# Side-chain replacements in a minibinder for translation machinery-associated protein 17

The target is translation machinery-associated protein 17 from *Penicillium*.

Target sequence: MSASSQPISLTAFAEAITELSLESLHAEAAKLHNDINKLLESNAALEAEKAVETEEGIKFLDEVIAENEGVVKSKEERIALLKVEVENRGQVWIEPGKKDEKDQDKGQTPIVNGSGHAGAGEQRDESTDDGVYL

Starting binder sequence: QTAAERADAGLPPRERSFAQLIINTATAVRVTRRILRKTGNPGDAMWFMMDMMRVLMMKLRRILQ

Here is the predicted structure of the unmutated complex.
Amino acid sequence: MSASSQPISLTAFAEAITELSLESLHAEAAKLHNDINKLLESNAALEAEKAVETEEGIKFLDEVIAENEGVVKSKEERIALLKVEVENRGQVWIEPGKKDEKDQDKGQTPIVNGSGHAGAGEQRDESTDDGVYL
Amino acid sequence: QTAAERADAGLPPRERSFAQLIINTATAVRVTRRILRKTGNPGDAMWFMMDMMRVLMMKLRRILQ
């Protein structure tokens, strides 16, 4: 949903979300939460990679880490705005990140992905209920 | 303080910045390959590459401004 270009300001975001349905507010919060988790995961991996990089590579990785931290803070602020909007409507806020189905798999990669074996690029984005793991 | 002197060494700003961008891109590729090898998960490697690409694109945008 969010474009890779310049993100809108917090003020513009706060105004735009007043037009969204309750369902869309919670969906956006869940998406932002997932984005934050991926960014934190990325930063942990990038930190580990510094141990085997050149000094110039470490400098670049530190820039990526810092940029990701700023993006995380921005997304956390947006989630806070979504919470306020839901509560302003008199509705119950559902915390994103409570064990939702997709996230319960913190390591739940689709078996189809074959990652125990090279990432056989089968998978797109768990697009179906196939990720249910029945 | 001597590091600041080198940063201002009269290098052509755009050409130096492009050269650095190429070096940083090579770093991004190298790191992505290692992460893919370590995790065996191309989806994870792609997310890490996207993070690094975002920074690279920000740097490119600055060069072009």

All structures and binding changes here come from a computational model assessing predicted interfaces, not from measurement.

## Leucine in place of Asp44

Does leucine in place of the binder's Asp44 make it a weaker binder? No, it is predicted to be stronger. Neither side chain holds a steady target contact, so the reason is unclear. The binder shifts, its Phe48 reaching target Leu46 and its Asp51 hydrogen-bonding to target Asn68, which may help. This mutant becomes the parent sequence.

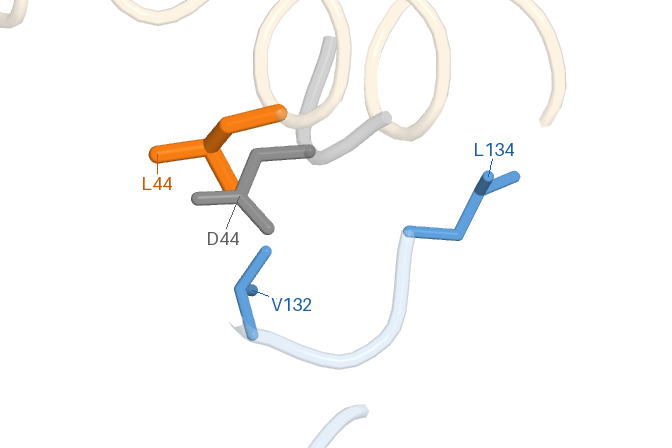
Leucine (orange) in place of Asp44 (gray), with target Val132 and Leu134 (blue). Throughout, dashed lines are the polar contacts of just the one model drawn; the text goes by what most predictions agree on, which may be fewer bonds.

## Lysine in place of Phe48, proline in place of Arg54

Is the mutant with lysine in place of Phe48 and proline in place of Arg54 predicted to strengthen or weaken binding? To weaken it greatly. Lysine keeps target Ser42 but loses Ala45 and Leu46. Proline gives up a salt bridge to target Glu67 and a hydrogen bond to Asn68, and may distort the binder's third helix. Either replacement could be responsible.

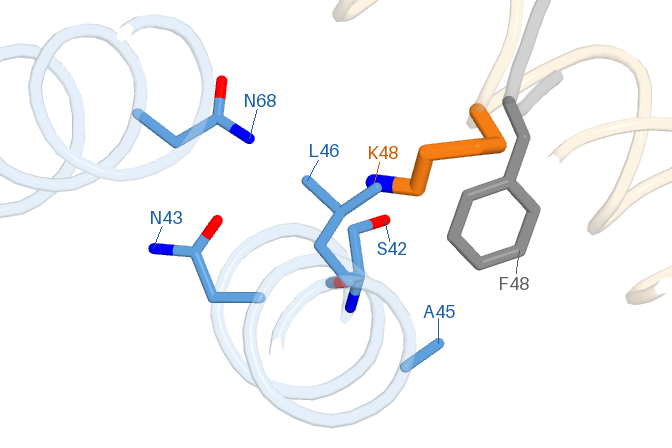
Lysine in place of Phe48, with target Ser42, Ala45 and Leu46.

## Serine in place of Ala28, proline in place of Arg34

Would you say serine in place of Ala28, with proline in place of Arg34, pushes affinity up or down? Far down, by prediction. In the parent sequence, Ala28 grazes target Phe60, and Arg34 forms salt bridges with target Glu49 and Glu53. The mutant cannot be placed reliably, so its contacts are unknown, though proline plausibly disrupts the second helix.

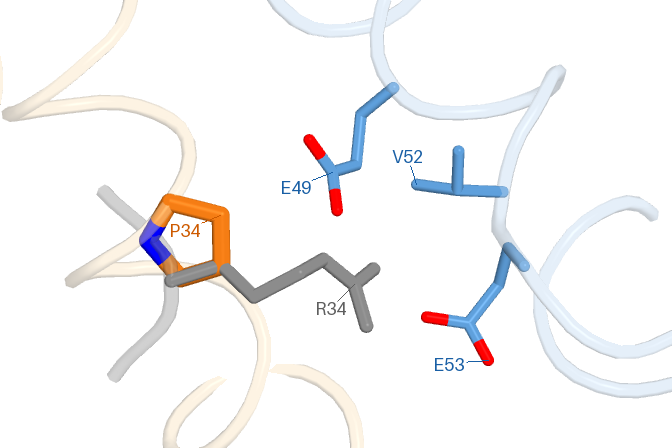
Proline in place of Arg34, with target Glu49, Val52 and Glu53.

## Asparagine in place of Gly43

If we introduce asparagine in place of Gly43, should the binder improve? No, expect no meaningful change. Glycine only brushes target Leu134, and asparagine finds no lasting partner, so this position seems to contribute little.

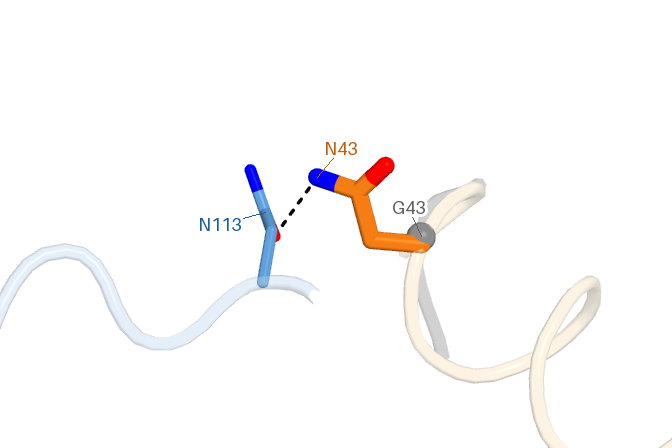
Asparagine in place of Gly43, the old binder overlaid on the new pose, with target Asn113.

## Glutamine in place of Trp47, glutamate in place of Val55

Do glutamine in place of Trp47 and glutamate in place of Val55 weaken the binder? Yes, predicted binding is weaker. Tryptophan's packing against target Lys38, Leu39, Ser42 and Leu134 gives way to hydrogen bonds with Ser42 and the Lys38 backbone. Where valine rests against target Val64 and Glu67, glutamate brings negative charge close to Glu63 and Glu67. Repulsion is a plausible cause, although the two replacements are not separated.

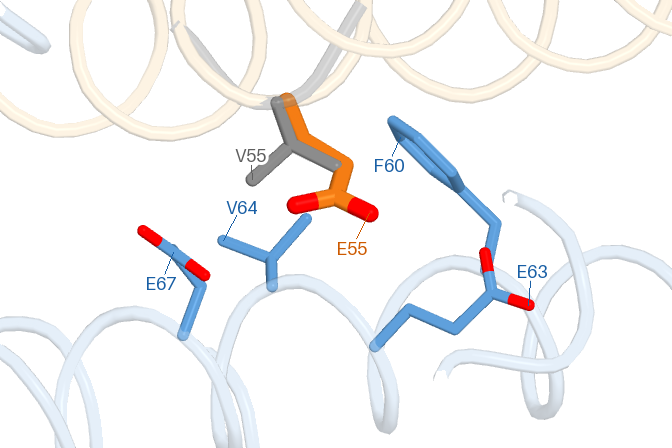
Glutamate in place of Val55, the old binder overlaid on the new pose, with target Phe60, Glu63, Val64 and Glu67.

## Glutamate in place of Arg34

Is glutamate in place of Arg34 predicted to strengthen or weaken binding? To weaken it. The salt bridges to target Glu49 and Glu53 disappear, as does contact with Val52, and the new carboxylate lies beside Glu49. This acidic patch appears to prefer a positive partner.

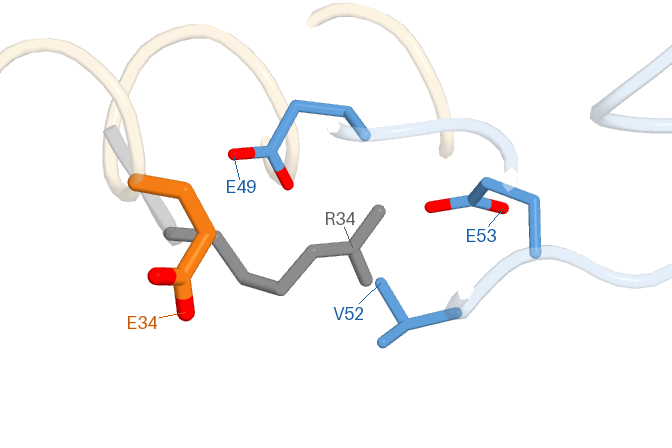
Glutamate in place of Arg34, with target Glu49, Val52 and Glu53.

## Histidine in place of Thr27

Which way do you think histidine in place of Thr27 moves affinity? Sharply down, in the model. Both side chains lie against target Gly57 and Phe60, so their contacts alone do not explain the drop. The larger ring may fit poorly so near the target's backbone; elsewhere, binder Arg34 and Phe48 lose packing against target Glu53 and Leu46, respectively.

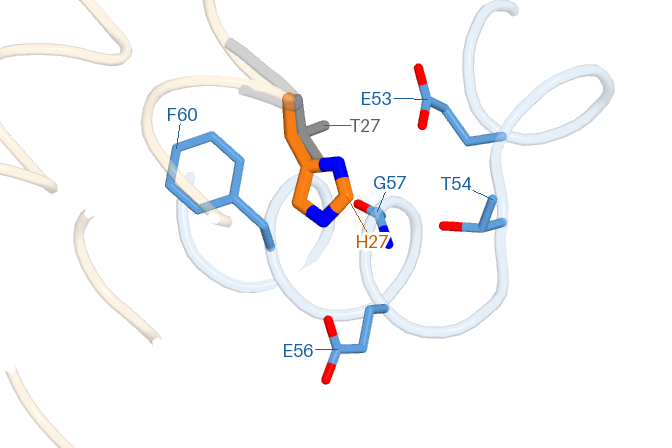
Histidine in place of Thr27, with target Glu53, Gly57 and Phe60.

## Leucine in place of Asn24, alanine in place of Arg30

With leucine in place of Asn24 and alanine in place of Arg30, should we expect improvement? No, expect a steep decline. Leucine still meets target Phe60, but alanine cannot keep arginine's salt bridge to Glu53. The binder also moves, drawing its Thr27 away from target Gly57 and Phe60. The lost charge pair may matter, but leucine could share the blame.

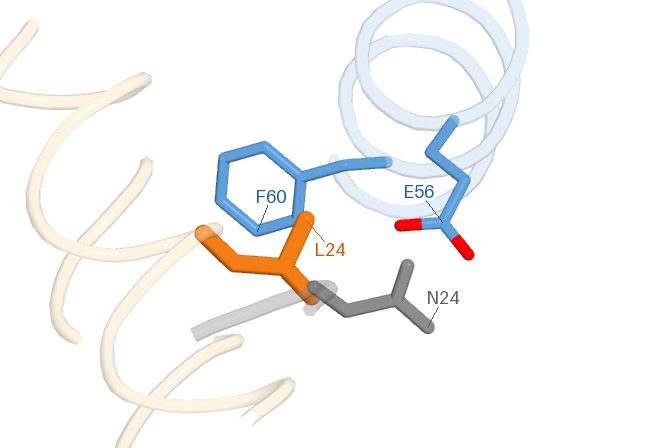
Leucine in place of Asn24, with target Glu56 and Phe60.

## Lysine in place of Leu56

Does lysine in place of Leu56 make a weaker binder? Yes, the prediction is weaker. Both residues touch target Phe60, and added contacts elsewhere do not compensate. Leucine probably suits this aromatic neighbour better because shielding lysine's charge from water is costly.

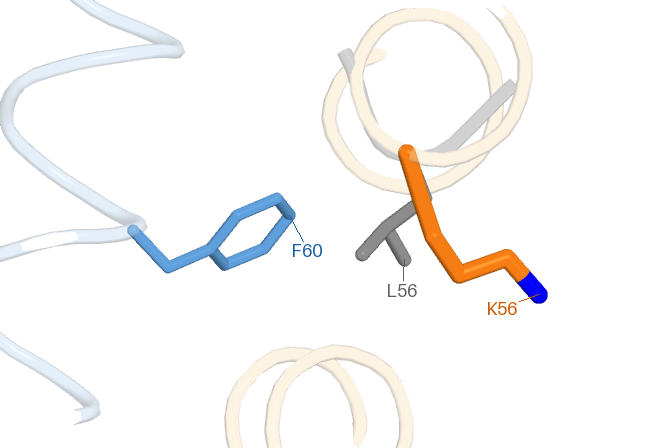
Lysine in place of Leu56, the old binder overlaid on the new pose, with target Phe60.

## Tyrosine in place of Arg34

Will tyrosine in place of Arg34 strengthen or weaken binding? It is predicted to weaken it severely. The binder shifts and tyrosine makes no stable contact, leaving nothing in exchange for the bridges to target Glu49 and Glu53. Bulk apparently cannot stand in for arginine's charge and reach.

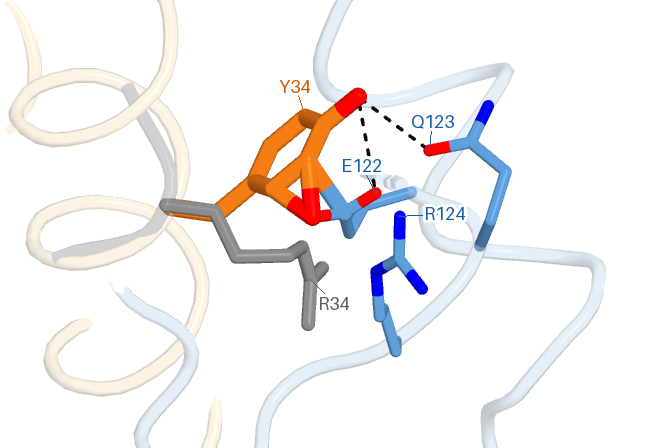
Tyrosine in place of Arg34, the old binder overlaid on the new pose, with target Glu122, Gln123 and Arg124.

## Tyrosine in place of Asn24, leucine in place of Arg54

In your view, do tyrosine in place of Asn24 and leucine in place of Arg54 push affinity up or down? Neither, it seems from the model. Tyrosine stays against target Phe60 and adds a hydrogen bond to Glu63. Leucine trades arginine's bonds with target Glu67 and Asn68 for contact with target Ala3. A gain may offset a loss, or both may be minor.

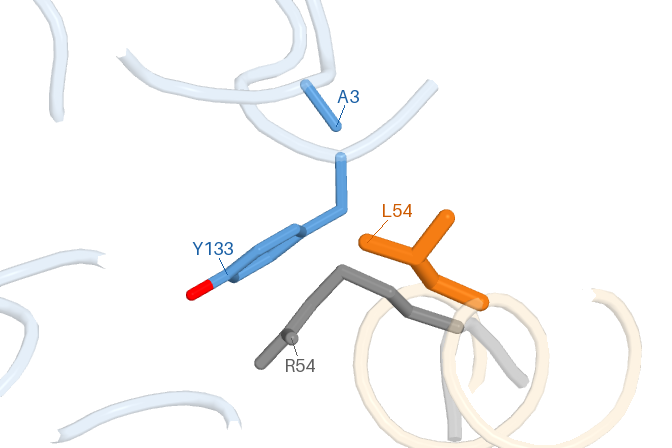
Leucine in place of Arg54, the old binder overlaid on the new pose, with target Ala3 and Tyr133.

## Arginine in place of Ile23, asparagine in place of Trp47

If we put arginine in place of Ile23 and asparagine in place of Trp47, should the binder improve? Yes, improvement is expected. Isoleucine hardly reaches target Glu56, whereas arginine forms a salt bridge with it. Asparagine surrenders tryptophan's broad packing and just skims target Lys38. As the binder shifts, its Glu5 also pairs with target Lys59. The new charge pairs may explain the gain, though neither replacement is tested alone. Both enter the parent sequence, joining Leu44.

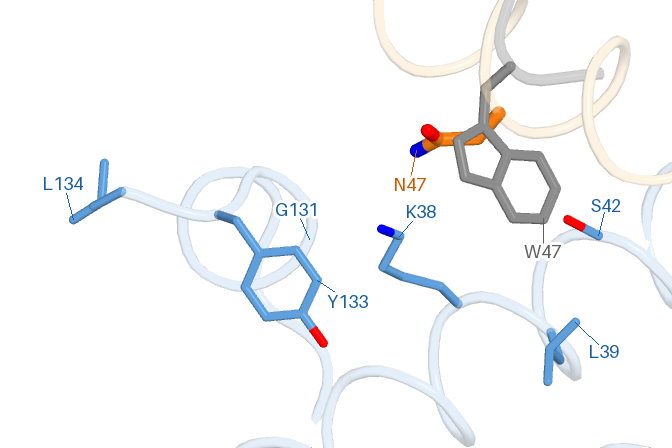
Asparagine in place of Trp47, with target Lys38, Leu39, Ser42 and Leu134.

## Alanine in place of Phe48

Does alanine in place of Phe48 weaken the binder? No, predicted binding is stronger. Phenylalanine lies against target Glu41, Ser42 and Ala45, while alanine only grazes Ser42 and Leu46. However, binder Ile35 and Leu44 now reach target Ala45, suggesting that the helices settle together more comfortably without the ring. Ala48 joins the parent sequence.

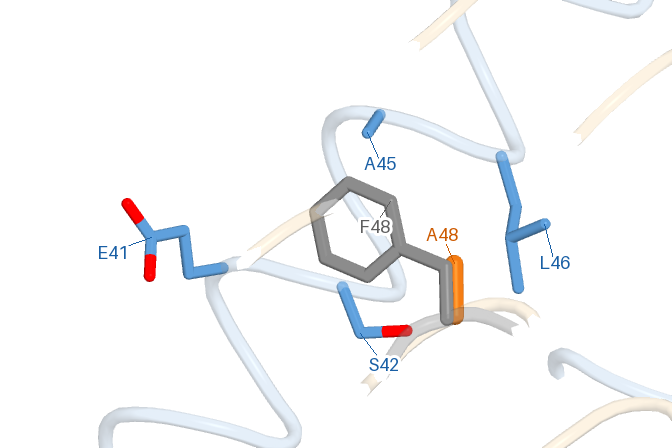
Alanine in place of Phe48, with target Glu41, Ser42, Ala45 and Leu46.

## Serine in place of Asn47

Is serine in place of Asn47 predicted to strengthen or weaken binding? Neither; it stays about the same. Both small polar residues make only glancing contact with target Lys38 and Ser42, so there seems little to gain or lose.

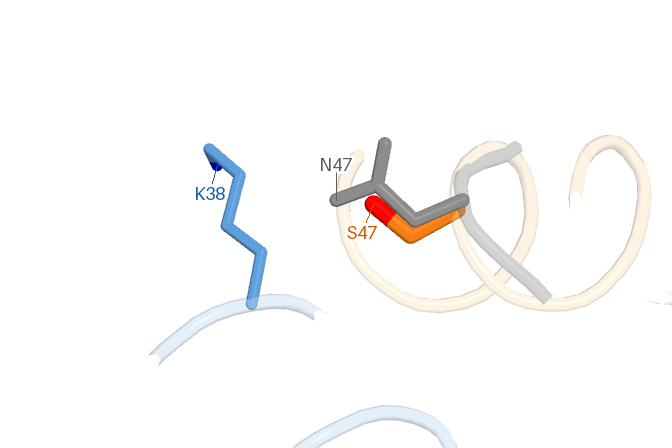
Serine in place of Asn47, with target Lys38.

## Isoleucine in place of Met58

Would you guess that isoleucine in place of Met58 raises or lowers affinity? Computed affinity hardly moves. Methionine rests on target Glu67, which the shorter isoleucine scarcely reaches, so that contact is probably worth little.

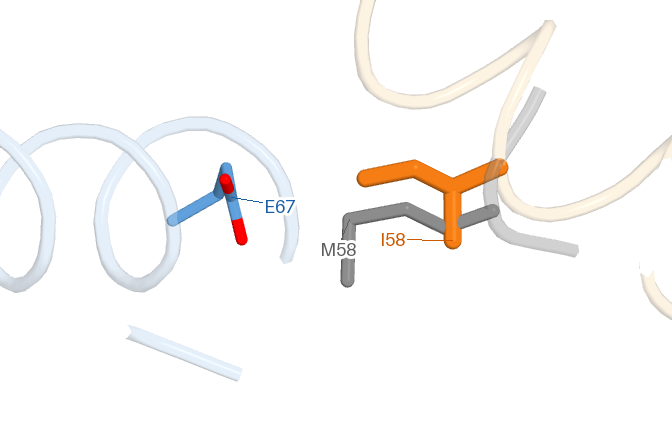
Isoleucine in place of Met58, with target Glu67.

## Aspartate in place of Asn47

Should we expect a better binder with aspartate in place of Asn47? No, expect much the same. A light touch on target Lys38 becomes a salt bridge, but competition from water may leave that pair with little net benefit.

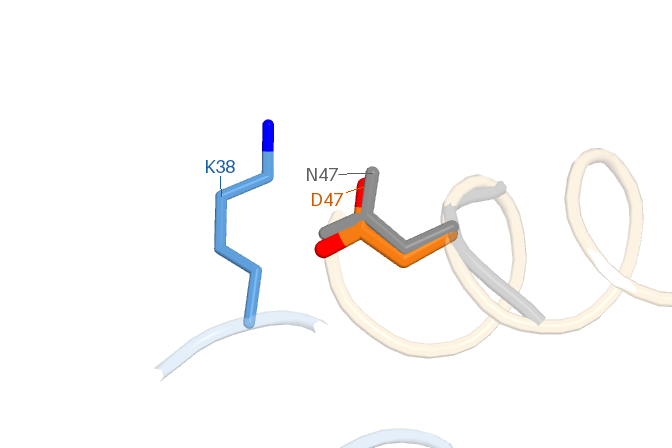
Aspartate in place of Asn47, with target Lys38.

## Leucine in place of Ala48, phenylalanine in place of Met52

Do leucine in place of Ala48 and phenylalanine in place of Met52 make a weaker binder? No, modelled binding is essentially unchanged. Leucine sits more fully against target Ser42 and Leu46, and phenylalanine adds target Leu61 to methionine's partners, Leu46, Phe60 and Val64. Meanwhile, binder Leu44 leaves target Ala45 and binder Asp51 loses its hydrogen bond to target Asn68, perhaps cancelling the extra packing.

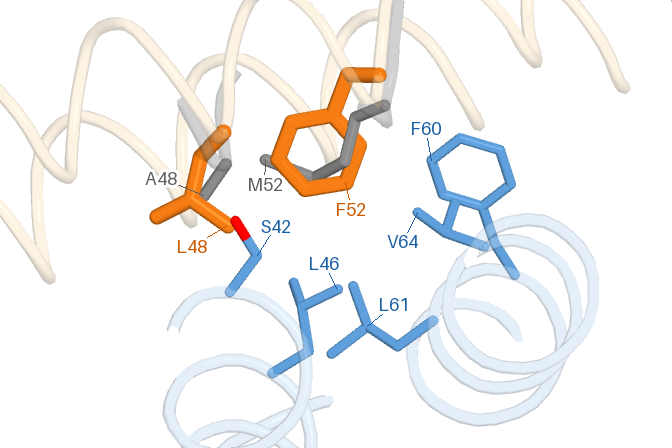
Leucine in place of Ala48 and phenylalanine in place of Met52, with target Ser42, Leu46, Phe60, Leu61 and Val64.

## What this target wants from a binder

The best-ranked mutant carries Arg23, Leu44, Asn47 and Ala48. Its interface is confidently modelled, and it is predicted to bind far better than the starting sequence.

Final binder sequence: QTAAERADAGLPPRERSFAQLIRNTATAVRVTRRILRKTGNPGLAMNAMMDMMRVLMMKLRRILQ

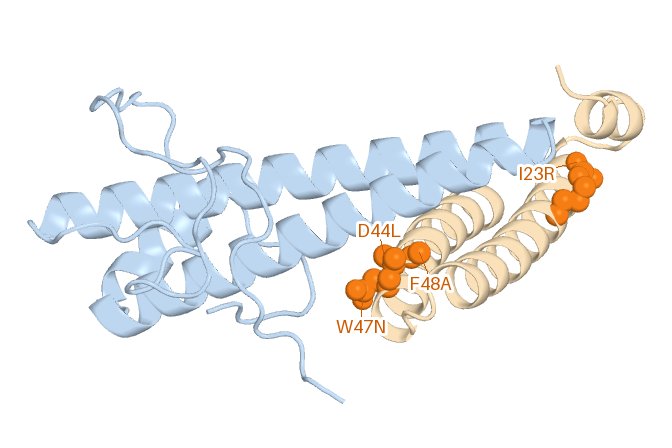
The final complex, with the target pale blue, the binder pale orange and side chains that differ from the start as orange spheres.

The predictions favor positive side chains along the binder's second helix, where Arg23, Arg30, Arg34 and Lys38 meet the target's acidic patch of Glu49, Glu53 and Glu56. The evidence is clearest for Arg34.

Around target Phe60 and Val64, they favor uncharged packing, supplied by the binder's compact Thr27 and hydrophobic Met52, Val55 and Leu56. Alongside, binder Asp51, Arg54 and Lys59 make polar bonds to target Ser42, Glu63, Glu67 and Asn68, though Arg54 appears replaceable when Tyr24 is present.

Near target Ala45, they favor leucine over aspartate at binder position 44 and alanine over phenylalanine at 48. Position 47 accepts asparagine, serine or aspartate.

They disfavor losing Arg34, histidine at 27 and lysine at 56. From paired replacements only, they also caution against proline within the helices, glutamate at 55 and removing Arg30. An added contact does not by itself promise stronger predicted binding.